# Reshaping a nanobody's interface with a DUF2190 family protein

The target is a DUF2190 family protein from Actinomycetes, or possibly one domain of it.

Target sequence: MARTDVATQKIVGTGLAPNMTQPTVDGDVIDSGSVAVMVTNGSGASINVTAQTPAKSAGLDVAENIVAVAAGATQLIGPFPKGTYGQPSGADEGRVYIDYSAQASVTRAVVGF

Starting nanobody: QVQLQESGGGLVQPGGSLRLSCAASGRTDSIIIMSWFRQAPGKEREFVATANELTNRDFYADSVQGRFTVSRDNAKNTVYLQMNSLKPEDTAVYYCAILSLTGGVILYLYWGQGTQVTVSS

Predicted complex (target, then binder):
Amino acid sequence: MARTDVATQKIVGTGLAPNMTQPTVDGDVIDSGSVAVMVTNGSGASINVTAQTPAKSAGLDVAENIVAVAAGATQLIGPFPKGTYGQPSGADEGRVYIDYSAQASVTRAVVGF
Amino acid sequence: QVQLQESGGGLVQPGGSLRLSCAASGRTDSIIIMSWFRQAPGKEREFVATANELTNRDFYADSVQGRFTVSRDNAKNTVYLQMNSLKPEDTAVYYCAILSLTGGVILYLYWGQGTQVTVSS
């Protein structure tokens, strides 16, 4: 039930090597705006990373909020403007929900730019 | 390492069009996200559009969806922002921003110097 509140790591002038951690089955809650999720898939199979789009959940738009991360690949997914990705109400209003189809051997971080 | 140059700004009447360019030079093989932002005087910088090379997906702010189109010329390492149906609210300095990933580990953020767009009758 509880999403992980993944803090945004700011990209500074000298560069950022993000602190990568494993997601859980409950997924993440992250900041909206000029942020991206860095995902490394160290597993042997492709995984899907989904950024929920509460305002744009029509069938054609679903493909634009789901990103496949191939086995062994690193992806940088984003940004997540509040108007498109922000939760419309509740405790996480204005924040973004990220879901992962698998967790084993997967790491991620949230970076700000 | 990466140098950015925006061009194509100017003065245009409401309903008009402009095409902005952002040319990248230097170590361009590590660029993974190219984005457009804008900032009006006295306001915070806001996201406009993005071209994500890793996901090959384009995203737009709600305020520009359907009016602006981002496109790429990978041979020239240039991203474009086609701005149609311009409104006075689009008046701002437009910035290109580049996110690069070096060695698969280190992220760097680069900003262009900006190009002014003014929409006024």
């Amino acid at each position: 039930m509880a999403r992980t509140d993944v803090a945004t790591q700011k990209i500074v002038g000298t560069g950022l090597a993000p602190n990568m951690t494993q997601p859980t089955v409950d997924g993440d809650v992250i900041d909206s705006g000029s942020v991206a999720v860095m995902v490394t898939n160290g597993s042997g199979a492709s995984i899907n990373v989904t950024a929920q789009t509460p305002a744009k959940s029509a069938g054609l738009d679903v493909a634009e909020n789901i990103v496949a991360v191939a086995a062994g690949a690193t992806q940088l997914i984003g940004p997540f403007p509040k108007g498109t990705y922000g939760q419309p109400s509740g405790a996480d209003e204005g924040r973004v929900y990220i879901d992962y189809s698998a967790q084993a051997s997967v790491t991620r971080a949230v970076v700000g730019f | 390492q990466v140098q950015l140059q925006e061009s194509g700004g100017g003065l245009v009447q409401p309903g008009g069009s402009l095409r902005l360019s952002c040319a990248a030079s230097g170590r361009t093989d590590s660029i993974i996200i190219m984005s457009w932002f804008r900032q009006a005087p006295g306001k915070e910088r806001e996201f406009v559009a993005t071209a994500n090379e890793l996901t090959n997906r384009d995203f737009y702010a709600d305020s520009v969806q359907g009016r602006f189109t981002v496109s790429r010329d990978n041979a020239k390492n240039t991203v474009y922002l086609q701005m149609n149906s311009l409104k006075p609210e689009d008046t701002a300095v437009y910035y290109c921003a580049i996110l690069s990933l070096t060695g698969g580990v280190i992220l760097y953020l680069y900003w262009g110097q900006g190009t002014q767009v003014t929409v006024s009758s």

Residues are numbered sequentially along each chain, not by an antibody scheme. Every structure and binding effect described here is computed, not measured.

In the starting model, the nanobody's CDR3 lies across a largely hydrophobic target surface that includes Ile11, Pro18, Met38, Leu76, Val111 and Phe113. CDR1 also touches Leu76, CDR2 hydrogen-bonds to the target backbone at Ala63, Ile66 and Leu76, and framework phenylalanines rest on Ser34, Pro79, Pro81 and Phe113. Each mutant is made from, and compared with, the best design so far, called the current lead. Changes always refer to the nanobody.

## CDR3 and the hydrophobic patch

Ile106Gly removes a CDR3 side chain that rests on target Gly15. The mutant ranks about level with the starting design, which remains the lead. Gly106 only grazes target Leu16, so the isoleucine probably contributes little.

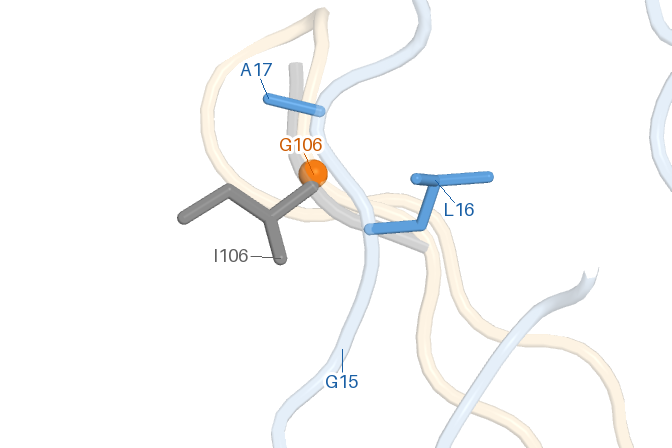
Ile106Gly near target Gly15, Leu16 and Ala17, with the old side chain in gray, the new one in orange and target residues in blue. Only one of the repeated predictions is pictured each time, with dashes for its possible hydrogen bonds; the discussion ignores those that don't recur across predictions.

Phe59Ile + Leu99Lys alters a CDR2 residue that brushes target Glu64, Gly78 and Tyr85, and a CDR3 residue set against Ile11, Leu76 and Phe113. The pair is predicted to be severely damaging, and no reliable binding pose emerges. A charge among hydrophobic side chains is a plausible cause, though the two changes cannot be separated.

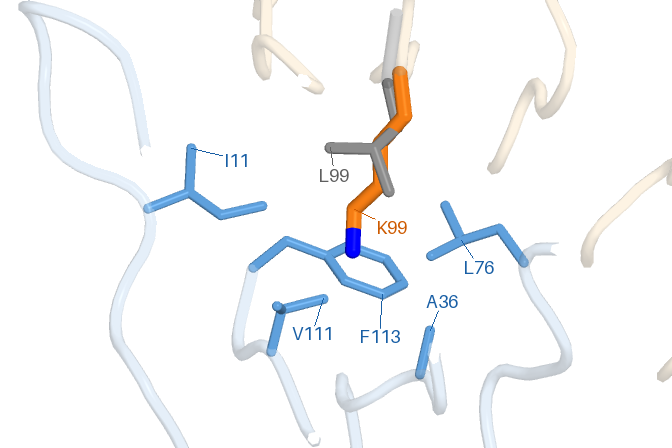
Leu99Lys, laid onto the earlier design's pose, with target Ile11, Leu76 and Phe113.

Tyr108Thr shrinks a CDR3 residue lying over target Thr14 and Gly15. The calculation has no real preference. Thr108 scarcely reaches Ile11 and Gly15, and framework Phe47 leaves target Pro81, yet the aromatic ring seems dispensable.

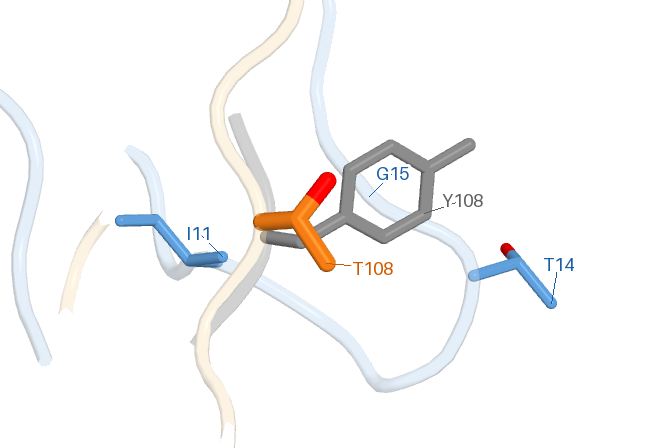
Tyr108Thr beside target Ile11, Thr14 and Gly15.

Leu99Ile + Leu107Tyr changes two CDR3 leucines that both touch target Ile11 and Leu76. Leu107 also contacts Pro18, Met38 and Val111, and its backbone hydrogen-bonds to that of Leu16. This mutant is a poorer predicted binder. Ile99 keeps only Phe113, Tyr107 keeps Pro18, Met38 and the backbone bond, and Ile106 leaves target Gly15. Either new shape may fit the patch less snugly than leucine.

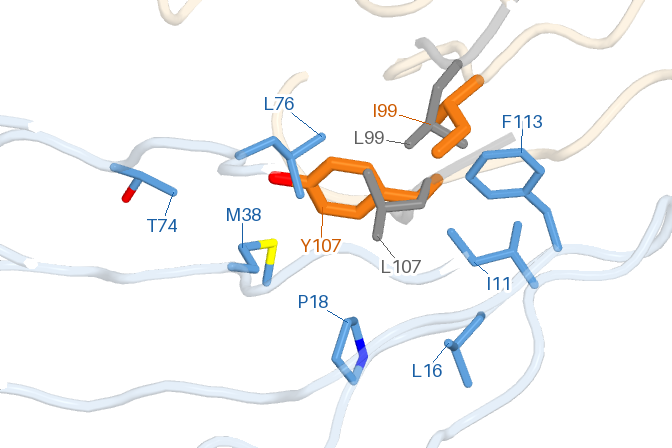
Leu99Ile + Leu107Tyr among target Ile11, Leu16, Pro18, Met38, Leu76 and Phe113.

Leu107Asn + Tyr108Ser puts small polar residues in place of that same leucine and the tyrosine over target Thr14 and Gly15. It ranks far lower, and the model cannot place the nanobody with confidence. Since position 108 accepts threonine, suspicion falls on Asn107, whose amide would be poorly satisfied in a hydrophobic site.

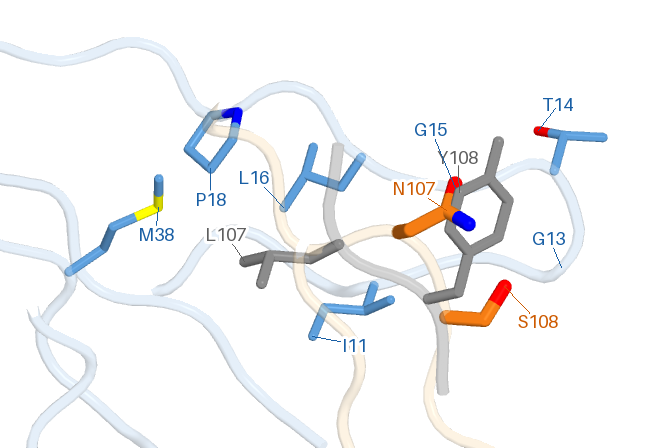
Leu107Asn + Tyr108Ser, laid onto the earlier design's pose, near target Ile11, Gly15, Leu16, Pro18 and Met38.

Ile106Leu moves the branch point of the side chain on target Gly15. It is predicted to be tolerated, without a gain, although the pose shifts. Leu106 now contacts target Ile11, Leu16, Pro18, Met38 and Val111 and bonds to the Leu16 backbone, much as Leu107 does in the lead. Elsewhere, the nanobody's Phe47 and Phe59 gain contacts while Ile32 and Phe37 lose theirs. The loop appears to trade one leucine for another in the same site.

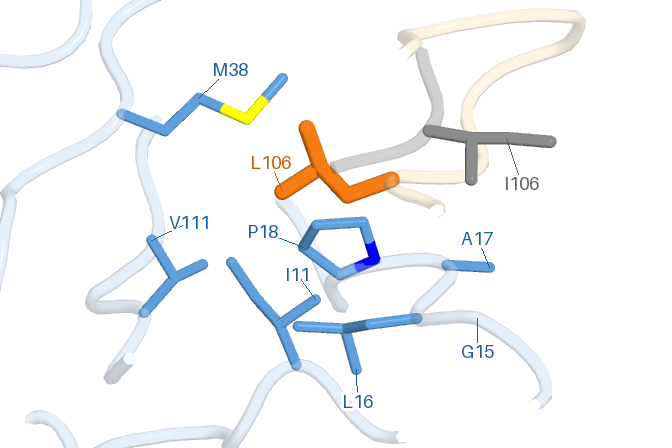
Ile106Leu with target Ile11, Leu16, Pro18, Met38 and Val111.

## CDR2 and its neighbors

Arg57Lys changes a CDR2 residue that rests on target Glu64 and hydrogen-bonds to the backbone of Ala63 and Ile66. Affinity is expected to stay about the same. Lys57 bonds to the backbone of Glu64 and Ile66, and Phe59 settles on target Gly78. Either long, positive side chain can apparently serve the carbonyls around this short helix.

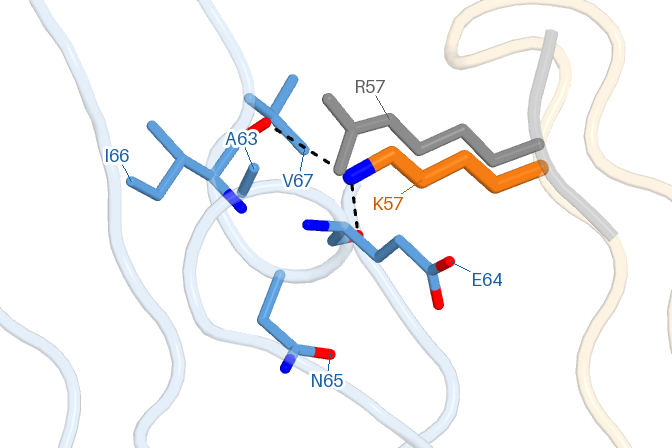
Arg57Lys beside target Ala63, Glu64 and Ile66.

Ile33Lys + Thr55Ile replaces a CDR1 residue on target Leu76 and a CDR2 residue on Val67. The ranking hardly moves. Lys33 bonds to the Gly78 backbone and Ile55 stays on Val67, while Leu99 loses target Ile11. Both changes may be neutral, or their effects may cancel.

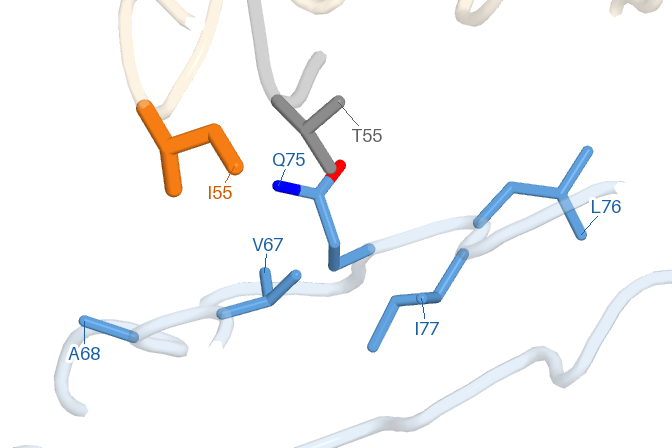
Thr55Ile near target Val67, Gln75 and Leu76.

Thr50Lys + Leu54Phe enlarges two CDR2 residues, the first touching target Pro79 and the second Gln75 and Leu76. The calculation disfavors the pair. Lys50 exchanges its Pro79 contact for a bond to the Gly78 backbone, and Phe54 merely skims Gln75. The new bond may not repay the lost packing and the cost of drawing a charge out of water.

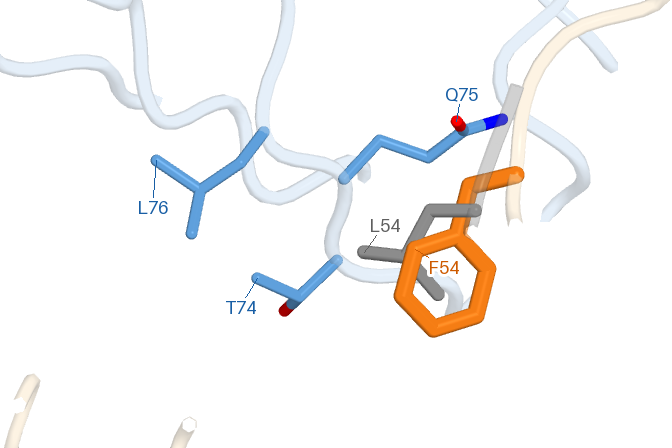
Leu54Phe near target Thr74, Gln75 and Leu76.

Leu54Ala + Leu99Phe trims the leucine on target Gln75 and Leu76 and enlarges the one on Ile11, Leu76 and Phe113. The mutant is neither a better nor a poorer predicted binder. Phe99 keeps the leucine's partners, Ala54 hardly reaches Gln75, and contacts with target Ser34, Pro79 and Pro81 lapse. Position 99 seems able to hold a larger hydrophobic group.

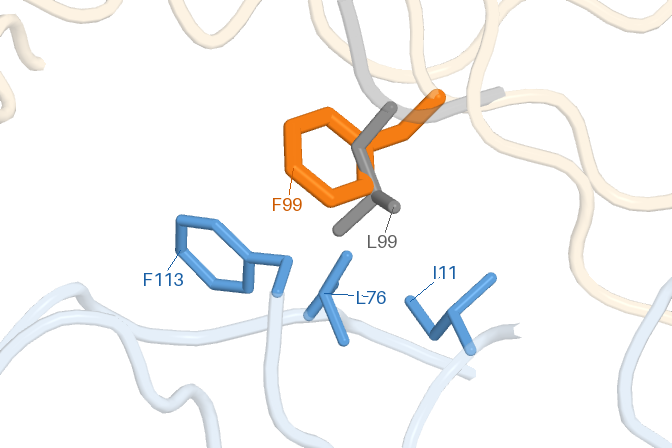
Leu99Phe against target Ile11, Leu76 and Phe113.

Leu54Phe + Tyr108Trp places larger aromatics where the lead touches target Gln75 and Leu76, and Thr14 and Gly15. It ranks alongside the lead. Phe54 now lies on Thr74 and Gln75, Trp108 keeps the tyrosine's partners, and Phe59 gains target Gly78. With Phe54 tolerated here, Lys50 becomes the likelier cause of the earlier drop.

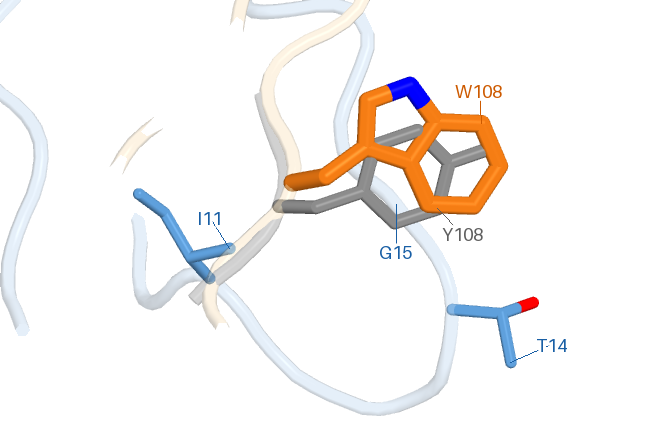
Leu54Phe + Tyr108Trp, showing Trp108 near target Ile11, Thr14 and Gly15.

## Around target Phe113 and Met38

Leu109Ile swaps isomers at a CDR3 position touching target Ile11 and Phe113. The change is predicted to be neutral. Both contacts persist, suggesting that the exact branching matters little here.

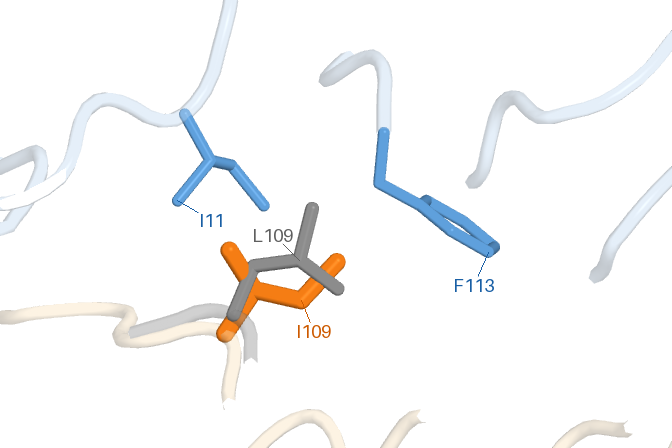
Leu109Ile beside target Ile11 and Phe113.

Ser35Met lengthens a CDR1 residue that only just reaches target Phe113. It is expected to enhance affinity and becomes the current lead. Met35 sits against the Phe113 ring, where a flexible, nonpolar side chain probably fills space that serine leaves open.

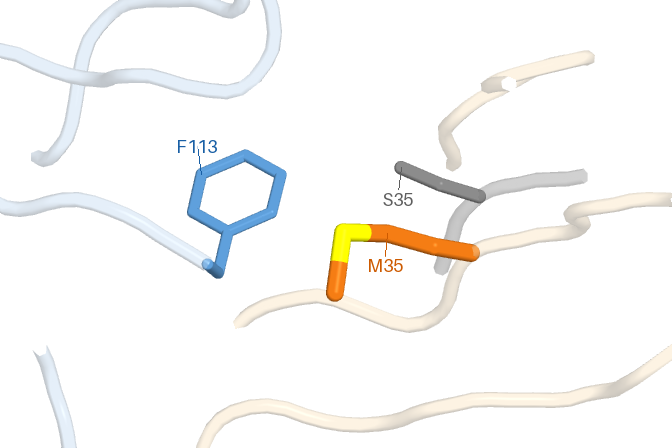
Ser35Met next to target Phe113.

Leu101Ala + Gly104Val changes two CDR3 residues at target Met38, which the leucine contacts and the glycine grazes. This mutant ranks lower than the Met35 lead. Neither new residue holds a steady contact with the target. Lost leucine packing could explain the drop, as could a branched valine straining the loop.

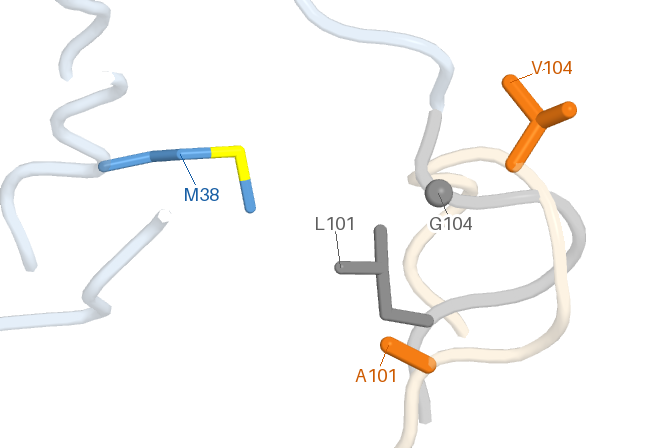
Leu101Ala + Gly104Val near target Met38.

Phe59Met + Leu99Asp replaces residues that, in the current lead, rest on target Gly78 and Pro79 and on Ile11 and Phe113, respectively. The calculation strongly disfavors it and finds no dependable pose. As with Lys99, a charge in the hydrophobic patch is the likely problem, but both of these mutants also lose Phe59.

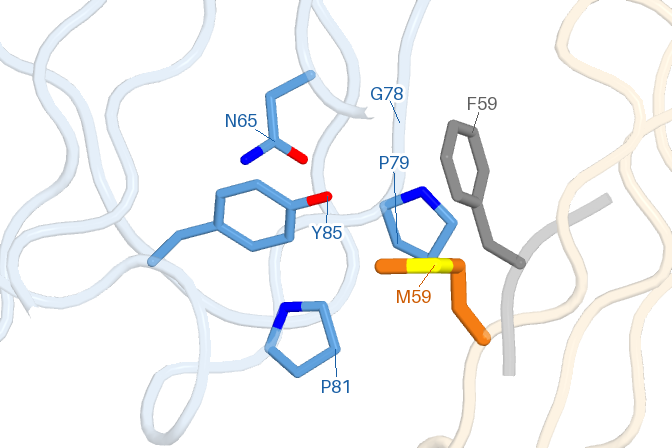
Phe59Met near target Gly78, Pro79 and Tyr85.

## Along the target's strands and adjoining loops

Ile33Ala + Thr55Ile shortens the CDR1 residue on target Leu76 and replaces a threonine that now only brushes Val67, Gln75, Leu76 and Ile77. The pair is predicted to be advantageous and joins Met35 in the current lead. Ala33 has no steady target contact, while Ile55 lies against Val67 and Gln75. The nanobody's Asn52 and Asp62 gain bonds to the target backbone at Gly78 and Gly83, respectively. Ile55 brought no gain alongside Lys33 and Ser35, so the benefit may depend on its company, perhaps because alanine lets the surfaces settle closer.

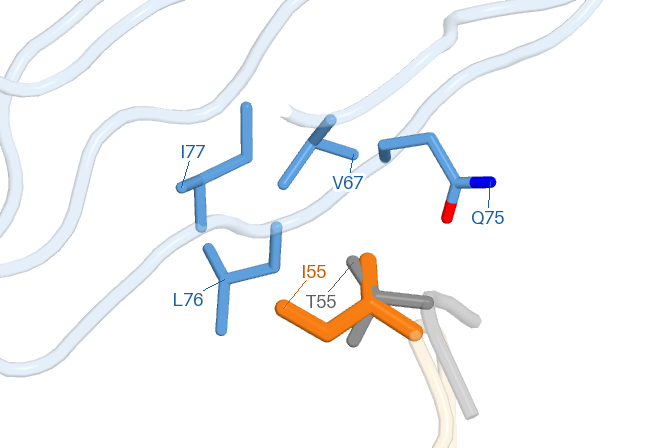
Thr55Ile against target Val67, Gln75, Leu76 and Ile77.

Gly104Ser + Val105Phe alters CDR3 where the glycine skims target Met38 and the valine lightly touches Leu16, Ala17, Pro18 and Met38. The result is a better predicted binder, and both changes enter the current lead. Phe105 spreads over Pro18, Met20, Met38 and Thr74, while Ser104 makes no lasting contact. Asp62 also bonds to the target's Thr84 backbone, and Leu99 regains target Leu76. The ring covering more hydrophobic surface is the likely source of the gain, though serine may help shape the loop.

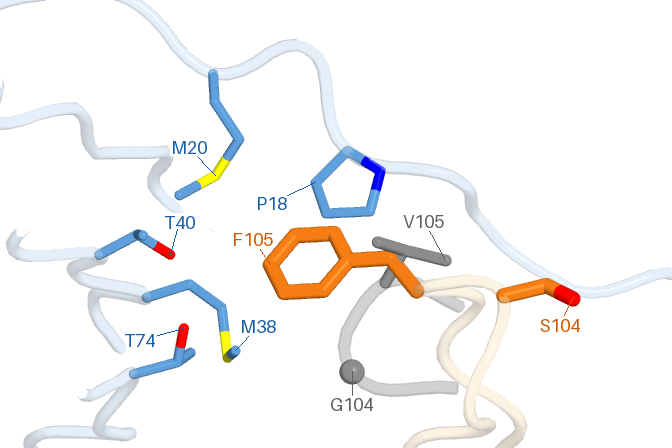
Gly104Ser + Val105Phe near target Pro18, Met20, Met38 and Thr74.

Phe59His puts a more polar ring in place of the one on target Gly78 and Pro79. It is expected to reduce affinity, so Phe59 stays. His59 keeps both contacts and adds a bond to the Gly78 backbone, and Leu109 gains target Ile11, so the contacts do not explain the drop. Burying a polar ring may cost more than the bond returns.

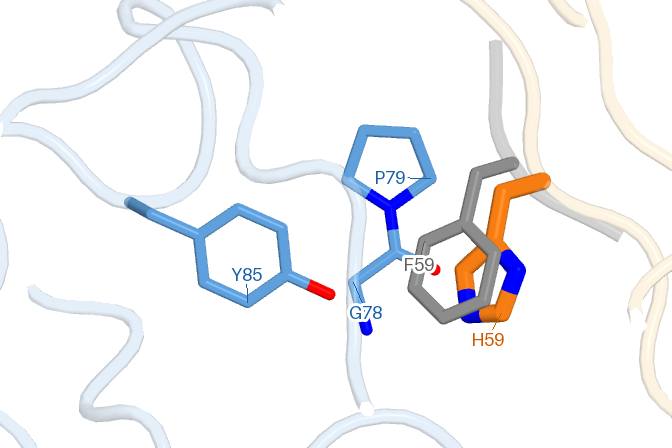
Phe59His beside target Gly78, Pro79 and Tyr85.

## What this target wants from a binder

The best design overall carries Ile33Ala + Ser35Met + Thr55Ile + Gly104Ser + Val105Phe. It ranks far higher than the starting nanobody, and its interface is predicted with confidence.

Final sequence: QVQLQESGGGLVQPGGSLRLSCAASGRTDSIIAMMWFRQAPGKEREFVATANELINRDFYADSVQGRFTVSRDNAKNTVYLQMNSLKPEDTAVYYCAILSLTGSFILYLYWGQGTQVTVSS

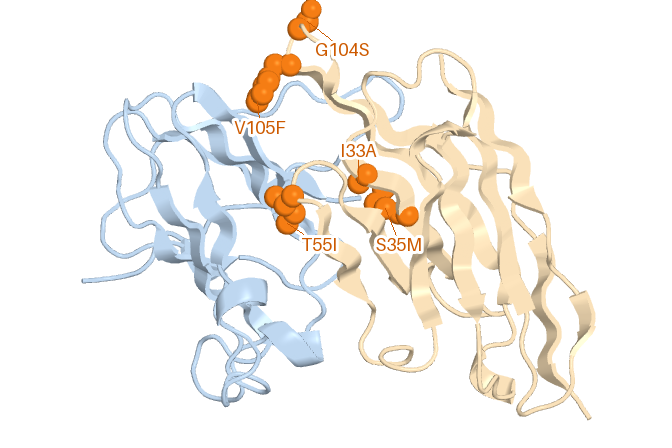
The final complex, with the target in pale blue, the nanobody in pale orange and the side chains that differ from the start as orange spheres.

Above all, the predictions favor hydrophobic cover for the target's hydrophobic face. Leu107 fills the site formed by target Ile11, Pro18, Met38 and Val111 and pairs with the Leu16 backbone. Position 99 suits leucine or phenylalanine near target Leu76. Met35 on target Phe113 is the only gain traced to a single change, while Phe105, over target Pro18, Met20, Met38 and Thr74, is favored together with Ser104.

In CDR2, the calculations favor phenylalanine at 59 on target Gly78 and Pro79, and isoleucine at 55 on Val67 when paired with Ala33. The polar contacts go mainly to the target backbone, from Asn52, Asp62 and an arginine or lysine at 57. Positions 54, 106 and 108 accept a range of sizes, and 109 takes leucine or isoleucine, without predicted benefit.

The predictions argue against histidine at 59 and, on the evidence of paired changes, against charge at 99, asparagine or tyrosine at 107, lysine at 50 and Leu101Ala + Gly104Val. A new hydrogen bond is not enough here: the favored mutants all bring a larger nonpolar side chain onto a spot that the previous lead touches only lightly.